User: Which surface of the target does this binder cover? The target is a DUF3168 domain-containing protein from Endozoicomonas, possibly just one domain of it, and the binder is an 88-residue minibinder.

Target: MLNPEQQLVSLLVGVLETVCNQVLLGHAASGIEQGLKPPAVLVQLESISELQQQGSRRKDQWLFNLSAVVPTNDQATYALLELSRTIRQALSNDKALSEHCRKLTFSETQFDIAPSQGQLSFADITLTLETVF

Starting binder: GTEELERYAKEAAESGRLTVKQVAREALERYGYEPMLVLDPAEVDGEPYTQVFLLNEEERVRVFIFLKLDKDGKVVDAKMRAKQLPPR

Expert: It covers a set of target strands bearing hydrophobic L42, L120 and F122 beside acidic E46, D112 and D124, along with loops around H27 to P38 and A114 to Q117. Every structure and outcome here is computed, and none is measured.

User: The first round tries K21R, F66Y and R81V. What happens?

Expert: Computed binding goes down. Originally, binder K21 and R81 form salt bridges with target E33 and D112, while F66 rests against target Q119. The variant has no reliable placement, so the cause is unclear. The start remains the working design.

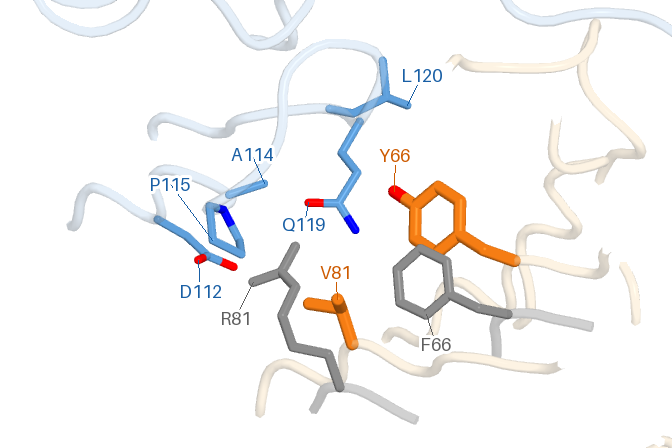
R81V and F66Y near target D112, A114 and Q119, with old side chains gray, new ones orange and target residues blue. Only one of the repeated predictions is pictured each time, with dashes for its possible hydrogen bonds; a bond that most other predictions lack is treated as absent in the text.

User: What about A42L alone?

Expert: It brings a predicted gain and becomes the working design. On the binder's second strand, alanine touches target G118 and Q119, whereas leucine keeps only Q119. Elsewhere, binder F53 picks up target L36 and P86 reaches target D124, though F66 and R81 loosen. The benefit may come from this resettling.

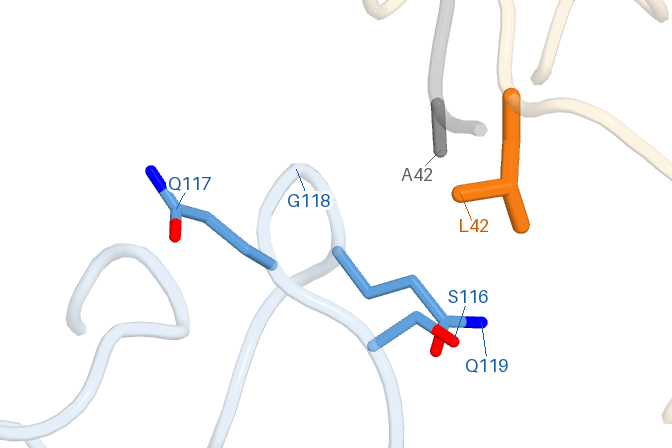
A42L beside target G118 and Q119.

User: And L37F, F53K and R81Q?

Expert: That is a predicted loss. Binder L37 and F53 both lean on target L36, and F53 also meets target L120 and F122. Lysine would put a charge among those hydrophobic groups, a plausible cost, though the new contacts are uncertain.

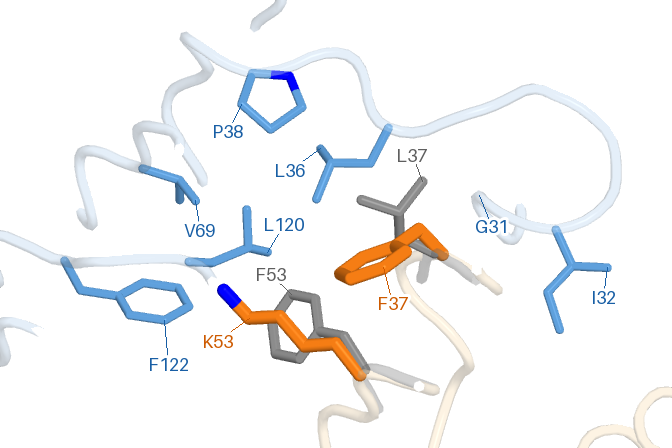
L37F and F53K overlaid on the earlier pose, near target L36, L120 and F122.

User: How does F66Y fare by itself?

Expert: Computed binding falls. Binder F66, on the fourth strand, only grazes target Q119, yet adding a hydroxyl leaves no dependable pose. So faint a contact doesn't explain the result.

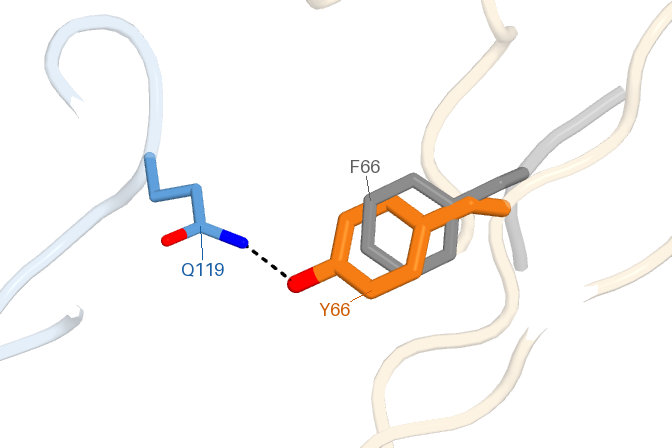
F66Y beside target Q119.

User: What do L42Y, E57D and E58T do?

Expert: They cause a large predicted loss, with no trustworthy placement. Binder L42 touches target Q119, and loop residue E57 hydrogen-bonds to target H27, while E58 has no steady partner. The shorter aspartate may fall short of H27, or tyrosine may crowd Q119.

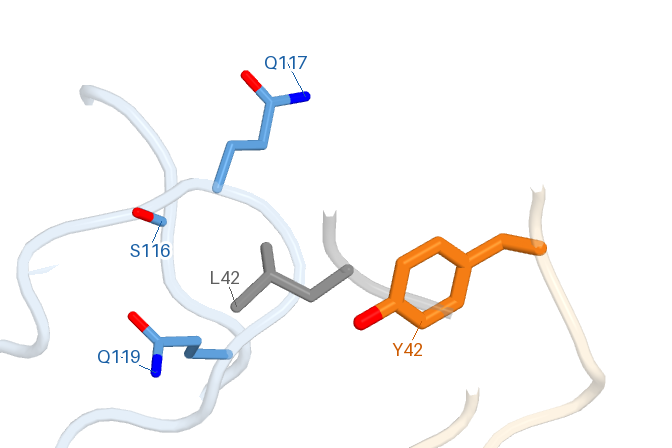
L42Y overlaid on the earlier pose, near target S116, Q117 and Q119.

User: How about M36Q, L39N and E57R?

Expert: Computed binding drops sharply. Binder M36 lightly brushes target L24 and L36, L39 lies against target L120, and E57 bonds to target H27. Two hydrophobic side chains turn polar and a charge reverses, so any of them could underlie the unresolved pose.

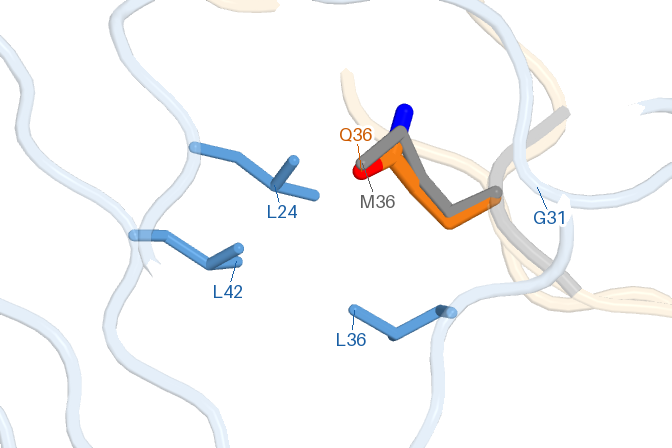
M36Q overlaid on the earlier pose, near target L24, G31 and L36.

User: And Q51T with P86T?

Expert: The predicted loss is large. Binder Q51 hydrogen-bonds to the backbone of target G118, and loop residue P86 meets target Q110 and D124. Threonine has less reach than glutamine and less rigidity than proline, but no firm structure shows which matters.

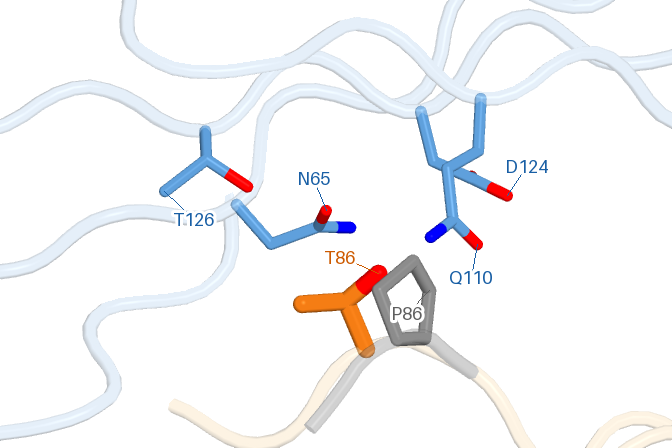
P86T overlaid on the earlier pose, near target Q110 and D124.

User: What comes of E34S and F64M?

Expert: Computed binding goes down. Binder E34 only skims the target's H27 loop, whereas F64 sits against target L120 and F122. Flexible methionine may replace that flat ring poorly, although the variant can't be placed reliably.

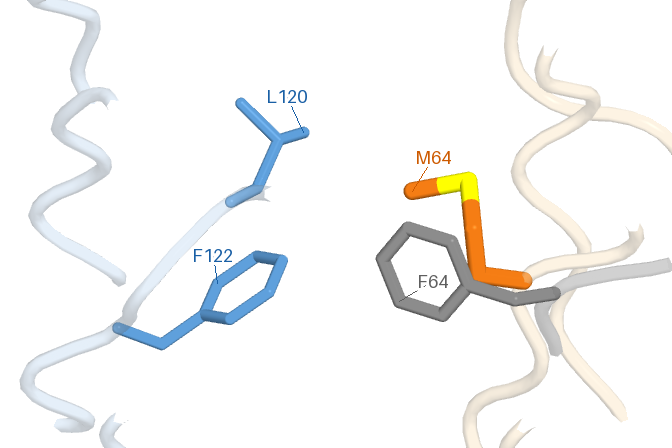
F64M beside target L120 and F122.

User: Suppose the changes are F53W, R62V and F64N.

Expert: A steep predicted loss follows, and the pose becomes uncertain. All three original binder residues touch target F122, and R62 also forms salt bridges with target D112 and D124. The changes probably disturb both hydrophobic fit and charge pairing.

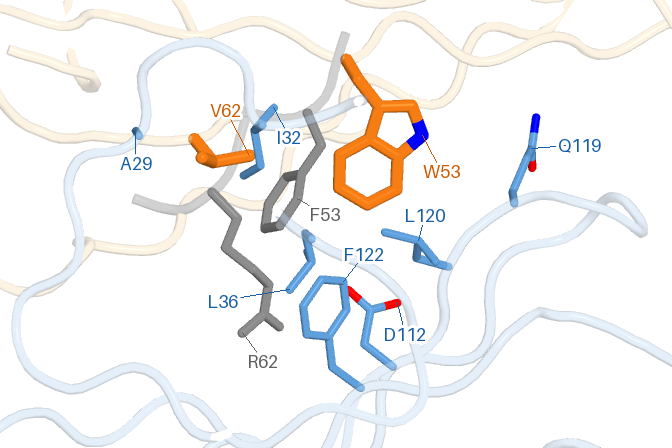
F53W and R62V near target L36, D112, L120 and F122.

User: What about F64L alone?

Expert: Computed binding falls a long way. Leucine is still hydrophobic, but the variant finds no convincing placement. This isolated change suggests that target L120 and F122 favor the size and flat aromatic face of binder F64.

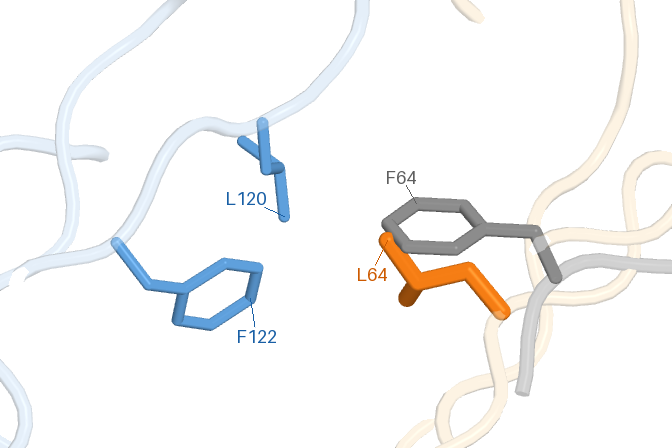
F64L beside target L120 and F122.

User: How do E34H and L37T fare?

Expert: They give a large predicted gain, and both join L42 in the working design. On the binder's first strand, H34 settles against target H27, which glutamate only skimmed. Binder T37 keeps the contact with target L36 and adds G35. Contact between the histidine rings may help, but neither change is tested alone.

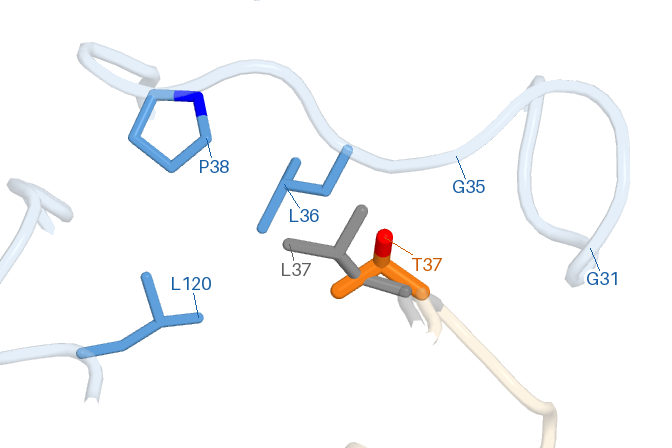
L37T near target G35, L36 and P38.

User: What follows from P35R, Q51N and R60N?

Expert: Computed binding sinks sharply. The backbone of binder P35 bonds to target G31, Q51 bonds to target G118, and R60 pairs with target E46. Losing proline's stiffness or either side-chain bond could matter; the new arrangement is unresolved.

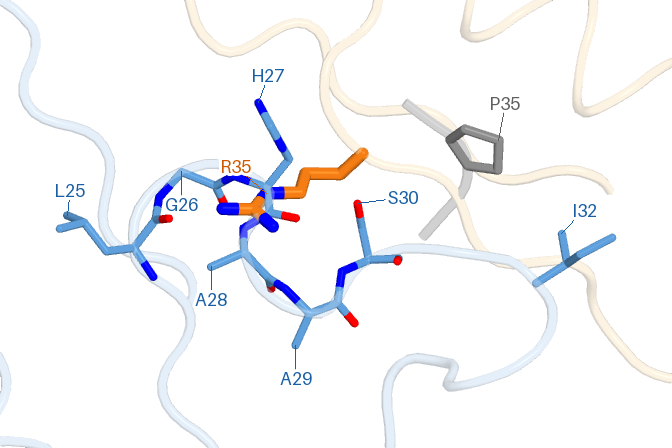
P35R overlaid on the earlier pose, near target H27, S30 and I32.

User: And M36F, T37L and F66Y?

Expert: This round is a large predicted loss. Binder M36 touches target S30 and shares a backbone hydrogen bond with target L36, while T37 meets target G35 and L36. The replacements have no dependable contacts to compare. F66Y is a suspect, having lowered computed binding alone.

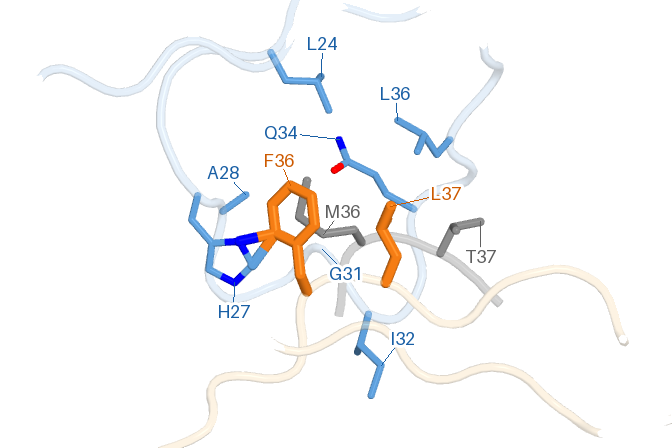
M36F and T37L near target L24, G31, I32 and L36.

User: What about T37L with L42A?

Expert: Computed binding goes far down. Both changes restore starting residues, replacing the threonine at target G35 and L36 and the leucine at target Q119, and the pose turns uncertain. Binder H34 alone apparently cannot sustain the earlier gain.

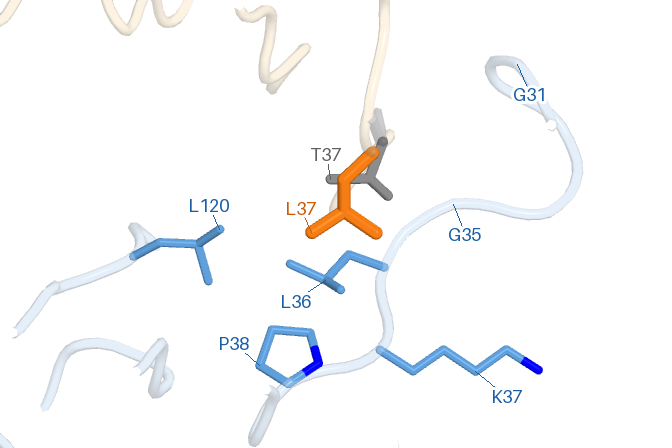
T37L near target G35, L36 and P38.

User: And R60N with R62Y?

Expert: The result is a heavy predicted loss. Binder N60 gives up arginine's salt bridge to target E46. Binder Y62 touches target L42 and F122 but loses the bridges to D112 and D124. Although binder R81 and K83 now pair with target D112, this acidic patch seems to prefer positive charge on the fourth strand.

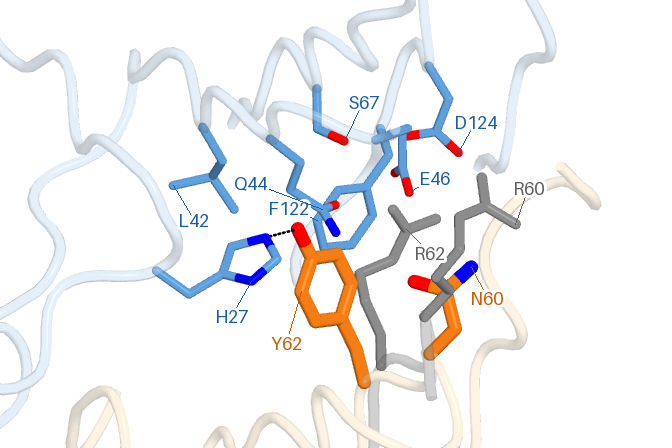
R62Y and R60N near target L42, E46, F122 and D124.

User: What happens with M36F, T37L and L42A together?

Expert: Computed binding goes up greatly, making this the working design. The pose shifts: binder F36 nestles against target L24, G31 and L36, where methionine had touched S30. Binder L37 meets target I32 and takes over the backbone bond to target L36, while A42 touches target G118 and Q119.

T37L and L42A fared badly as a pair, so M36F makes the difference in this setting, plausibly by filling a hydrophobic patch. Its earlier loss alongside binder Y66 and L42 suggests that the benefit depends on context.

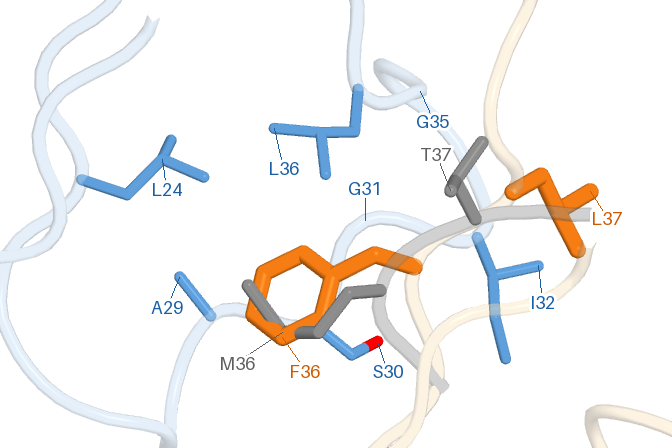
M36F and T37L near target L24, G31, I32 and L36.

User: How about R62Q and F66R?

Expert: They produce a large predicted loss and no clear pose. Binder R62 bonds to target S67, lies against F122 and pairs with D124, while binder F66 touches target Q119. Neutral glutamine cannot keep the salt bridge, though either change could be responsible.

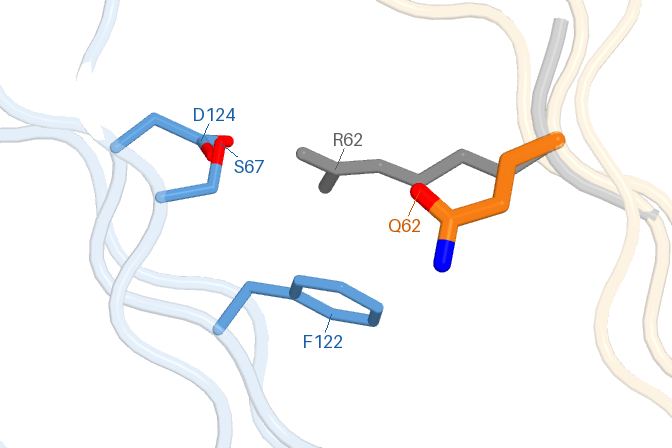
R62Q overlaid on the earlier pose, near target S67, F122 and D124.

User: And Q51E alone?

Expert: Computed binding is about level, so the working design keeps Q51. Glutamate loses the hydrogen bond to the backbone of target G118 and rests against target L120 instead. That bond therefore seems replaceable here.

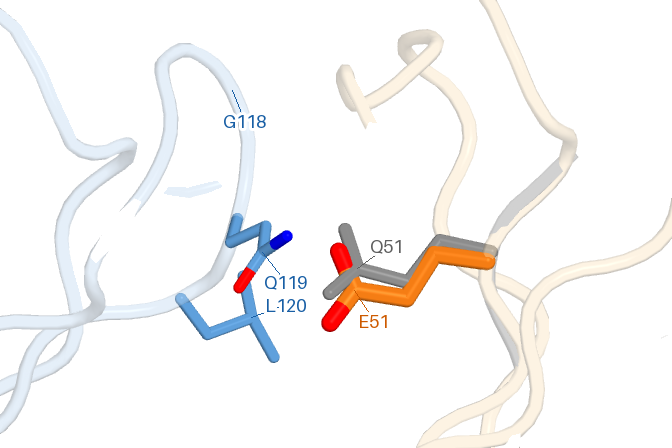
Q51E beside target G118, Q119 and L120.

User: What do H34D and Q51H do?

Expert: Computed binding drops steeply. Binder H34 lies against target H27, and Q51 bonds to target G118. Aspartate removes the ring at one site and histidine may fit poorly at the other, but without a reliable pose both explanations are tentative.

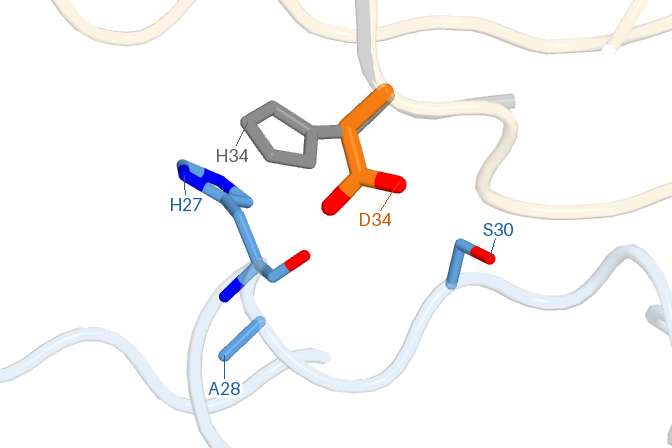
H34D overlaid on the earlier pose, near target H27, A28 and S30.

User: Which design comes out best?

Expert: The one from the M36F, T37L and L42A round, with predicted binding far above the start and a confidently modelled interface. Since two changes were reversed, it differs from the start only by E34H and M36F.

Final binder: GTEELERYAKEAAESGRLTVKQVAREALERYGYHPFLVLDPAEVDGEPYTQVFLLNEEERVRVFIFLKLDKDGKVVDAKMRAKQLPPR

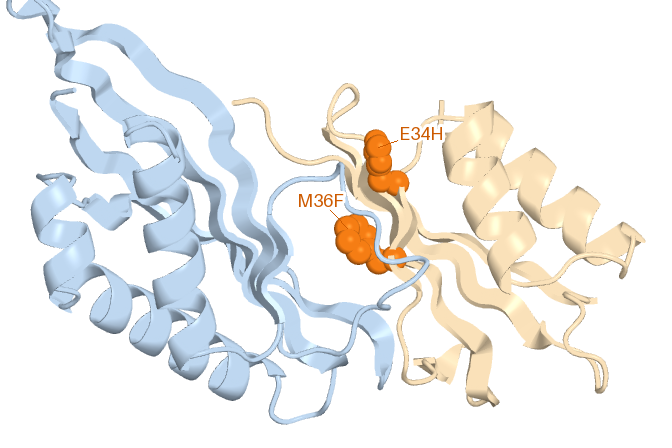
The final complex, with the target pale blue, the binder pale orange and side chains that differ from the start as orange spheres.

User: So what does this target want from a binder?

Expert: The predictions favor rings on the binder's first strand: H34 against target H27, and F36 against target L24 and L36, flanked by backbone hydrogen bonds. They also favor keeping binder F53 and F64 over target L120 and F122, positive R62 beside target D124, and E57 within reach of target H27, although of these four only F64 is tested alone. Binder position 51 accepts glutamine or glutamate.

They argue against leucine at binder position 64 and tyrosine at 66 and, less directly, against polar replacements over the hydrophobic patch or stripping positive charge opposite the acidic one. Binder positions 36, 37 and 42 are best judged together: with M36 the predictions favor T37 and L42, while F36 does best of all alongside L37 and A42.